Substitutions in a nanobody designed against a nuclear transport factor 2 family protein

Target, a nuclear transport factor 2 family protein from Pseudomonadota: MSTARELLVEFFDCLRNLNTSVDRCVELFADDGVFEFPYLPTVGLDGRFQGKAEIRGVLELIRSNFVSFTLSKIDIHELKDGSGLFTEYHSECFVGGTERVYAQDYVSRLVVENGKIKLLREYLNVILTARALLPNGLADVPESALAMKG

Starting nanobody (VHH): QVQLQESGGGLVQAGGSLRVSCAASGRTFSLFSIAWFRQAPGKEREFLAAMNIAGRTEYGDSVRGRFTISRDYAKNSVDLQLDGLRPEDTAVYYCAATYRILGLSRPEDYDYWGQGTQVTVSS

Computed backbone of the complex, before any changes:
């Protein structure tokens, strides 16, 4: 059965090769696995995807909008009981069809269950996301998303 | 993959209104940018409106101020309200979907298309 570290390394390899790896990446997740980005709703984006069909949608969205991923500054903190890990890493890519660079620093939680990703939770800087992905950058962030009522 | 189905077309008098709807089946609709295009006989597909996954909208110049795109998450649909209709608005109206977030006005950037719904505006 794959360890949390092995699953993370394979996930990173999938990101570097998304033109050919979406199916492989989906299969890293449990059938009821969760891929989530808790801060994305603050800039008006959905941030929780459960099950392989929704996770495939996220990976297709990534593939469709981002090219030339590089991952660096990878620091991995495994839990003693083997239940998962935290990782910090830097990513850079280009936003397809534009001159925009999307650079991001992540802190992520990975939970492993039965050799599959049960949870991949990615904390990210939403200012960088909005500036890269919204047509008018921060001006496009919905006022309702800024309310912080939780 | 997603399958798209338009509805709400029909015959309407000039100056009237219609609402066309695009329903999706299959994958989660919330991950798609959705656009409406139209095509009159002998013409190329014309961009009308798009809404990206963050809810930002874009309109073609010929319809700005008259047409309104909206998304209904409960019904999993994207609607186009057609107001102030003119005979030159007569066309087949198509919805289309893409995972792209930016650059939404070109038909070649859309991977999934509905079958279309006819809108006919009489003088």
């Amino acid at each position: 059965m794959s360890t949390a570290r092995e699953l993370l390394v394979e996930f990173f390899d999938c990101l570097r090769n998304l033109n050919t790896s979406v199916d492989r990446c989906v299969e890293l997740f449990a059938d009821d696995g969760v891929f989530e980005f808790p801060y994305l709703p603050t800039v008006g984006l959905d941030g929780r995807f459960q099950g392989k069909a929704e996770i495939r949608g996220v990976l297709e969205l990534i593939r469709s909008n981002f090219v030339s991923f590089t991952l660096s500054k990878i620091d991995i903190h495994e839990l003693k009981d083997g239940s998962g890990l935290f990782t910090e890493y830097h990513s850079e890519c280009f936003v397809g069809g534009t001159e925009r660079v999307y650079a991001q620093d992540y802190v992520s939680r990975l939970v492993v269950e039965n050799g599959k990703i049960k949870l991949l939770r990615e904390y990210l800087n939403v200012i960088l996301t909005a500036r890269a992905l919204l047509p008018n950058g921060l001006a496009d962030v919905p006022e309702s998303a800024l309310a912080m009522k939780g | 993959q997603v399958q798209l189905q338009e509805s709400g077309g029909g015959l309407v008098q000039a100056g009237g209104s219609l609402r066309v709807s695009c329903a999706a089946s299959g994958r989660t609709f919330s991950l798609f940018s959705i656009a409406w295009f139209r095509q009159a006989p002998g013409k190329e597909r014309e961009f009308l409106a798009a809404m990206n996954i963050a809810g930002r909208t874009e309109y073609g110049d010929s319809v700005r101020g008259r047409f309104t795109i909206s998304r209904d998450y409960a019904k999993n649909s994207v609607d186009l309200q057609l107001d102030g209709l003119r005979p030159e608005d007569t066309a087949v109206y198509y919805c289309a979907a893409t995972y792209r977030i930016l650059g939404l006005s070109r038909p070649e950037d859309y991977d999934y298309w509905g079958q279309g719904t006819q809108v006919t505006v009489s003088s």

The site comprises a helical stretch of the target from A53 to N65, the adjacent loop and strand from G44 to Q50, a loop from V95 to R100, and the region from A132 to D140. Numbering is sequential along each chain and follows no antibody scheme. All structures and effects described here are computed, and no binding has been measured. Each candidate is compared with the reference, the best design up to that point.

Candidate 1. S30K replaces a CDR1 serine that hydrogen-bonds to target D46. Set against the starting design, the variant is predicted to be a stronger binder. K30 rests on target F49 and forms a salt bridge with target E54. Lysine probably suits this spot because its long chain can lie against the aromatic ring while its charge reaches the acid. S30K becomes the reference.

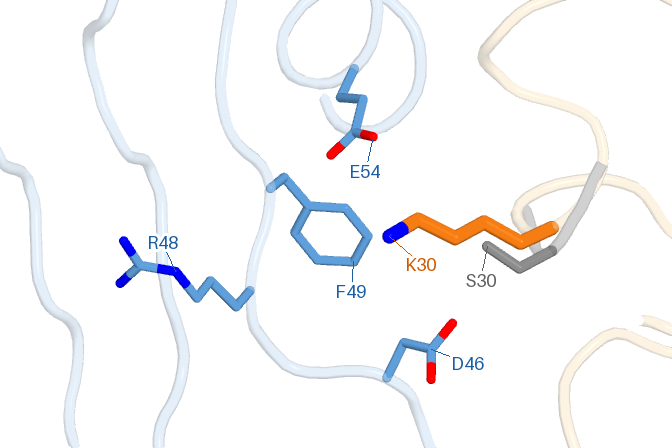
S30K beside target D46, R48, F49 and E54, with the old side chain gray, the new one orange and the target's residues blue. In every panel, a dashed line is a polar contact in that particular model; the description keeps to bonds found in a majority of the models.

Candidate 2. T28W changes a CDR1 threonine that grazes target A53, E54 and G57, and Y99H changes a CDR3 tyrosine that lies against target G57, E60 and L61, with a backbone hydrogen bond to N65. Should both be adopted, the target is expected to be held far more weakly. W28 packs where the threonine grazed and hydrogen-bonds to the A53 backbone, but H99 no longer covers G57. Binder K30 also loses its bridge to E54, and binder L31 and I101 lose some packing. The bulky tryptophan or the smaller ring at 99 may unsettle the fit along the helix. Neither is kept.

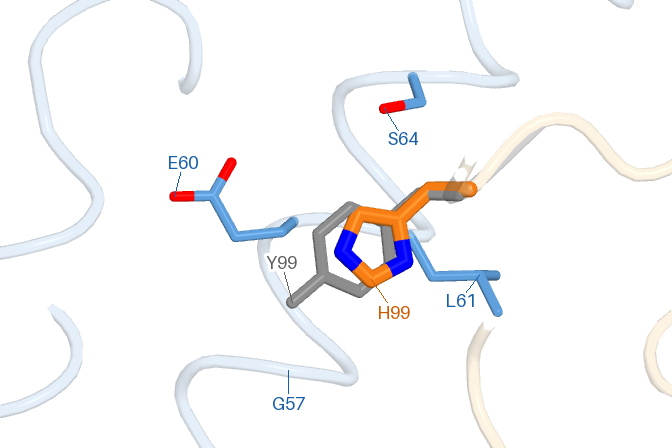
Y99H with target G57, E60, L61 and S64.

Candidate 3. I101S and L102S alter adjacent CDR3 residues. I101 contacts target L61 and N65, with a backbone hydrogen bond to the latter, while L102 contacts target T98, L133 and P135. The computed effect on binding is strongly unfavorable. The variant has no reliable pose, so new contacts cannot be assigned. Small polar serines probably leave this largely hydrophobic surface uncovered. The reference stands.

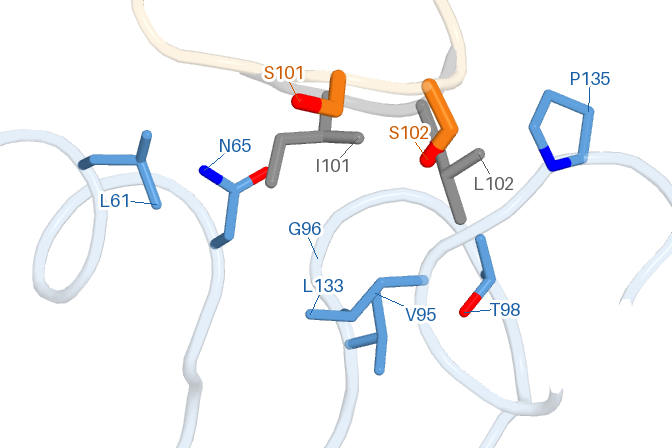
I101S and L102S, laid onto the reference pose, with target L61, N65, T98, L133 and P135.

Candidate 4. K30N replaces the lysine that meets target F49 and E54. Introduced into the reference, it produces a predicted loss in binding. N30 only brushes target D46. A short, neutral amide presumably cannot supply either the ring contact or the salt bridge, and K30 is retained.

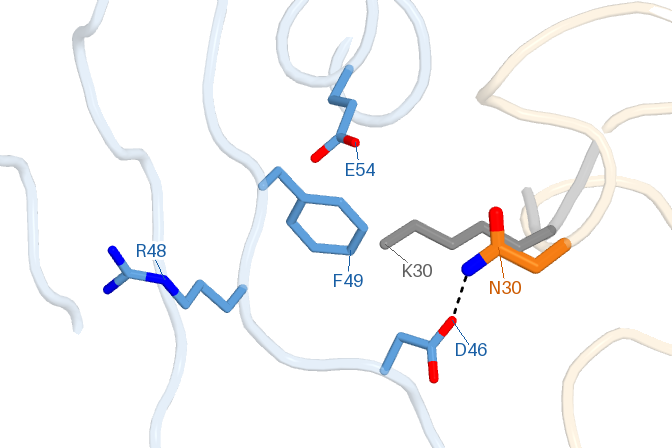
K30N with target D46, R48, F49 and E54.

Candidate 5. K30R exchanges the same lysine, with its contacts to target F49 and E54, for arginine. The variant is modelled as a roughly equivalent binder. R30 preserves both contacts and adds a salt bridge to target D46 and a hydrogen bond to the backbone of target R48. The additions bring no evident benefit, which suggests that length and positive charge are what count here. The reference keeps lysine.

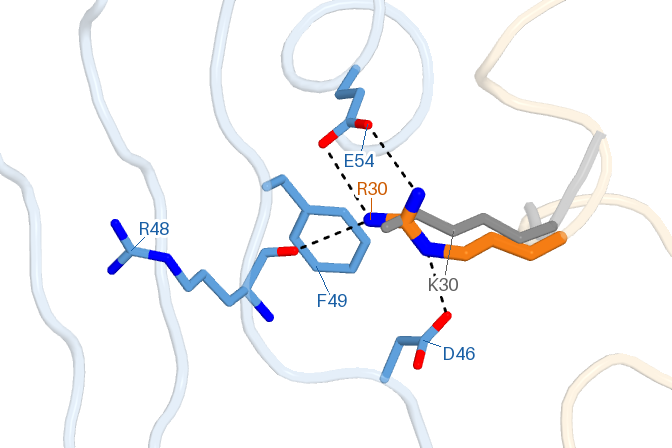
K30R with target D46, R48, F49 and E54.

Candidate 6. I101Y and L102E replace the CDR3 pair that spans target L61, N65, T98, L133 and P135. With both adopted, the predicted hold on the target is much weaker. The model cannot place this variant with confidence. Tyrosine may be too large for its position, and a carboxylate may be costly to bury against L133 and P135, but the effects cannot be separated. Both are discarded.

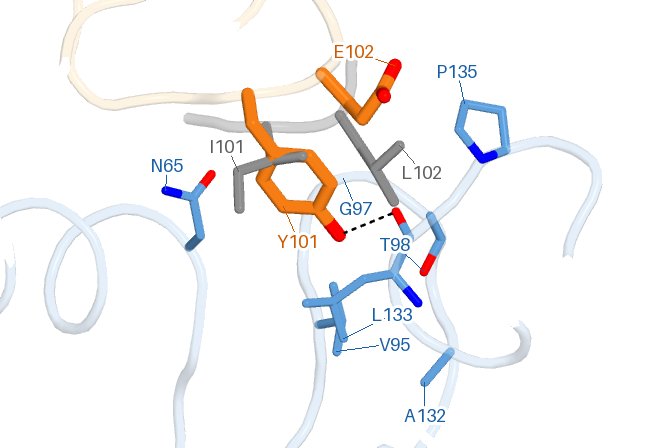
I101Y and L102E with target N65, T98, L133 and P135.

Candidate 7. Y99R removes the CDR3 ring lying on target G57, E60 and L61, and R100T shortens a neighbor that lightly touches target S64 and N65. Their combined effect on binding is computed to be highly unfavorable. No dependable pose emerges. Losing the flat aromatic surface against the helix is a plausible cause, although R100T may contribute. The reference is unchanged.

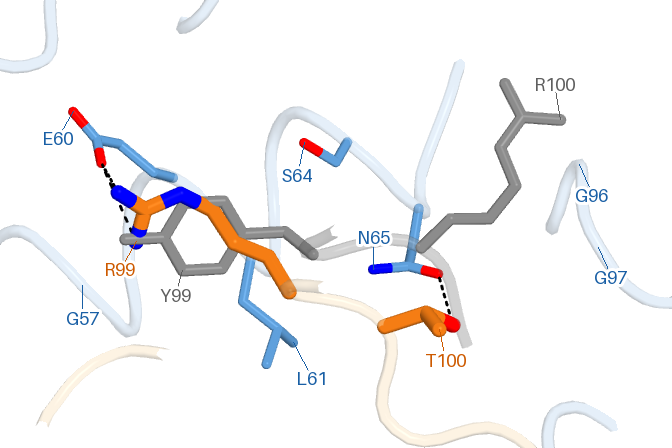
Y99R and R100T with target G57, E60, L61, S64 and N65.

Candidate 8. R27M replaces a CDR1 arginine that rests against target A53. It produces essentially no net change in predicted binding. M27 makes only a glancing contact with target E54, so the packing on A53 appears dispensable in this reference. R27 stays.

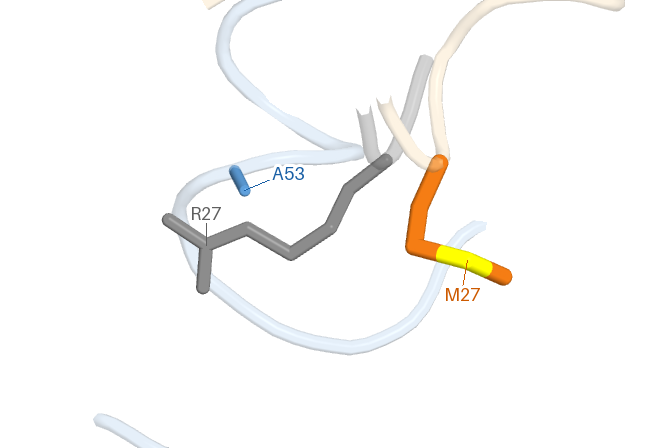
R27M with target A53.

Candidate 9. K30H puts an imidazole in place of the lysine that contacts target F49 and bridges to E54. Relative to the reference, the variant is predicted to be a much weaker binder. H30 merely skims target D46, F49 and E54, and binder L31 loses contact with target V58. Histidine is shorter and mostly uncharged at neutral pH, so it probably cannot stand in for lysine, and its ring may also disturb the loop. It is not adopted.

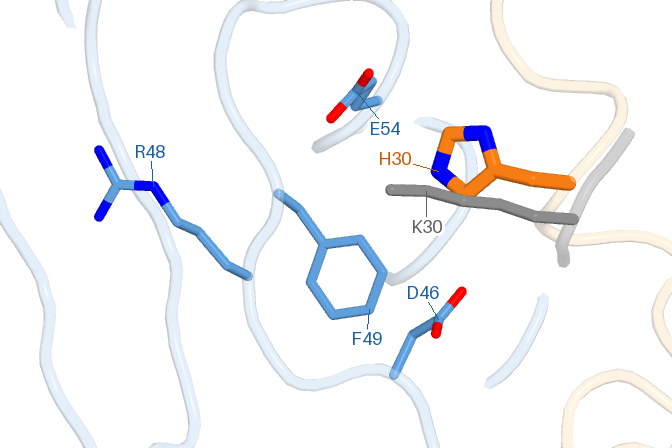
K30H with target D46, R48, F49 and E54.

Candidate 10. L102G removes the CDR3 side chain that sits on target T98, L133 and P135. Should it be adopted, the target is expected to be held more weakly. G102 has only faint contact with target G97 and P135. Binder I101 also comes away from target L61, and binder A54 from target L45. This single substitution suggests that the leucine both covers its own patch and steadies nearby contacts. L102 remains.

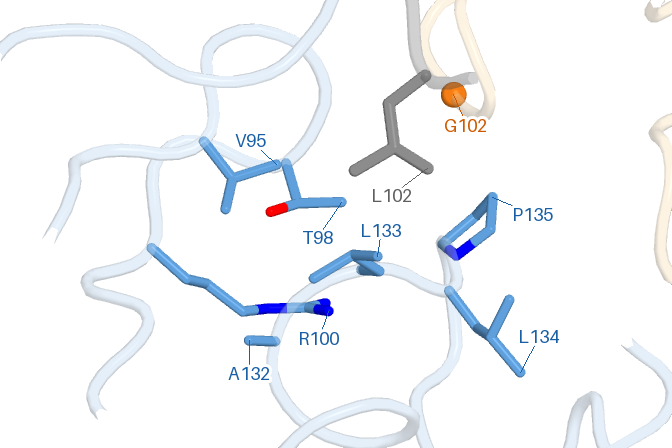
L102G with target T98, L133 and P135.

Candidate 11. L31M changes a CDR1 leucine that packs against target F49, G57 and V58, and R56A truncates a CDR2 arginine that contacts target P135 and D140. The modelled effect on binding is favorable. M31 keeps the leucine's partners and also reaches target E54 and L61, while A56 retains only P135. Elsewhere, binder R27 bridges to target E54, binder I53 meets target L61, and binder R100 meets target G96. Flexible methionine may fit the helix face better, or the smaller residue at 56 may let the nanobody settle closer, but neither is tested alone. Both join S30K in the new reference.

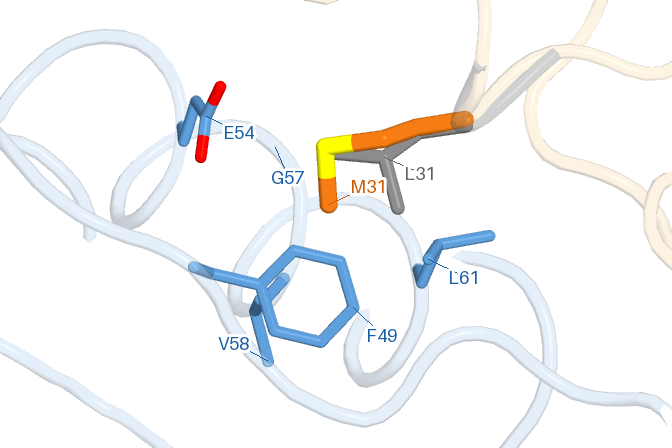
L31M with target F49, E54, G57, V58 and L61.

Candidate 12. N52S alters a CDR2 asparagine at the edge of target P135, and R100K alters the CDR3 arginine now resting on target G96. Introduced together, they produce a computed loss in binding. S52 has no stable target contact, and K100 trades G96 for a hydrogen bond to the backbone of target S64. Small gains at binder K30 and I101 do not compensate. Positive charge at 100 may be insufficient by itself, though N52S could also be responsible. Neither is carried forward.

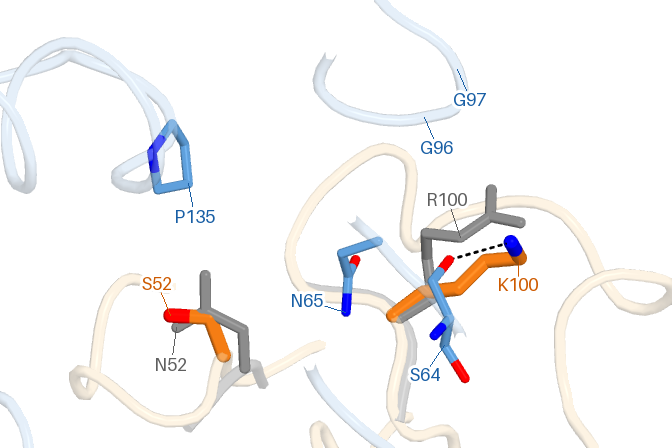
N52S and R100K with target S64, N65, G96 and P135.

Candidate 13. R100N and L102Y change two CDR3 residues, the arginine on target G96 and the leucine on target T98, R100, L133 and P135. The variant is predicted to bind far more weakly than the reference. N100 just reaches target S64 and N65. Y102 spreads onto target V95 and L134 and hydrogen-bonds to target R100 and the A132 backbone. In CDR1, however, R27 and M31 lose target E54, and K30 loses a salt bridge the reference makes to target D46. The larger ring or the missing arginine may shift the whole nanobody, outweighing the local gains. The reference is retained.

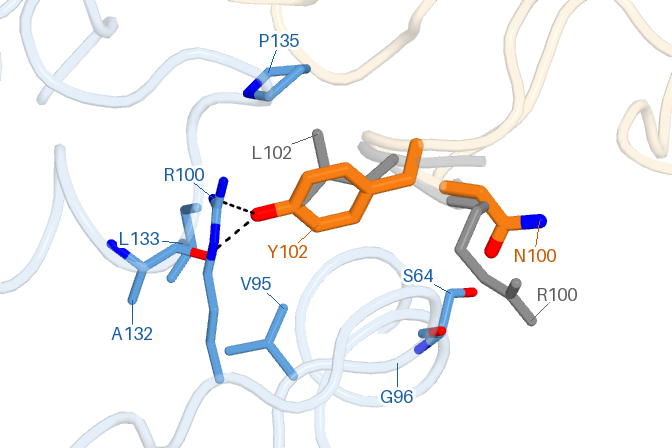
R100N and L102Y with target S64, V95, G96, R100, A132, L133 and P135.

Candidate 14. R100S alone replaces the CDR3 arginine that contacts target G96. If it is adopted, the expected hold on the target is weaker. S100 hardly touches target N65. The CDR1 contacts lost in candidate 13 disappear again, and binder R27 moves close to the like-charged target R56. Since only one residue changes, the arginine at 100 probably helps set the orientation of the whole interface. It stays in place.

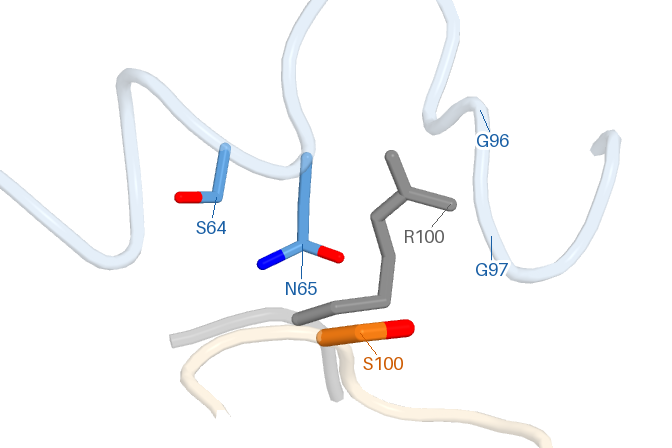
R100S with target S64, N65, G96 and G97.

Candidate 15. A54S adds a hydroxyl to a CDR2 alanine in slight contact with target G44, L45 and L134. The computed effect on binding is about neutral. S54 has the same marginal contacts, and its hydroxyl apparently finds no partner on the target. A54 is kept.

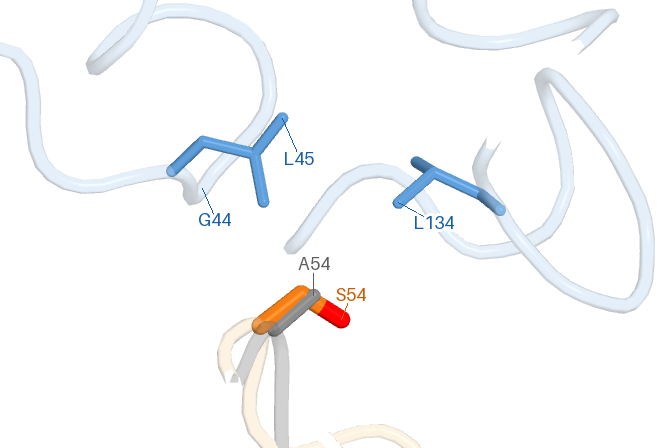
A54S with target G44, L45 and L134.

The best design overall is candidate 11, which carries S30K, L31M and R56A. It is predicted to bind better than the starting nanobody, with moderate confidence in the modelled interface.

Final nanobody: QVQLQESGGGLVQAGGSLRVSCAASGRTFKMFSIAWFRQAPGKEREFLAAMNIAGATEYGDSVRGRFTISRDYAKNSVDLQLDGLRPEDTAVYYCAATYRILGLSRPEDYDYWGQGTQVTVSS

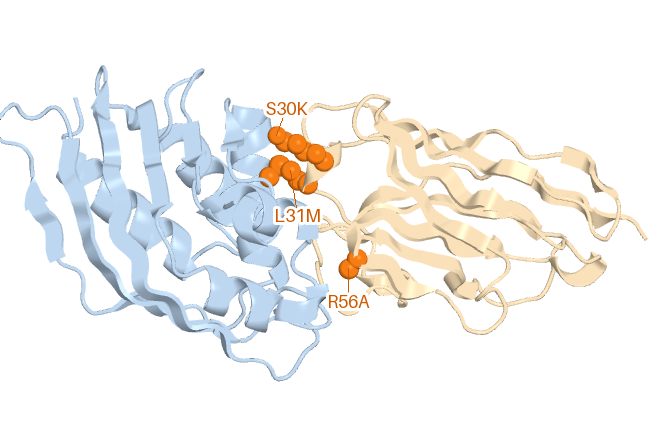
The final complex, with the target pale blue, the nanobody pale orange and the side chains that differ from the start as orange spheres.

For this target, the predictions favor a long, positively charged side chain at binder position 30, either lysine or arginine, near target D46 and E54. They also favor hydrophobic coverage of the helix and its surroundings: binder M31 on target F49, G57, V58 and L61, binder I53 on L45 and L61, and binder Y99 and I101 along G57 to N65, with backbone hydrogen bonds to N65. Position 102 appears to want a medium-sized aliphatic residue over target L133 and P135, and position 100 does best with arginine. Alanine suffices at 56 alongside M31, while R27M and A54S make little difference where tested.

The predictions disfavor asparagine or histidine at 30, serine at 100 and glycine at 102. Every paired change involving Y99, I101 or L102 fares far worse, although individual effects remain unresolved. Added bulk or hydrogen bonds at one position are best judged by whether the CDR1 and CDR3 contacts survive together.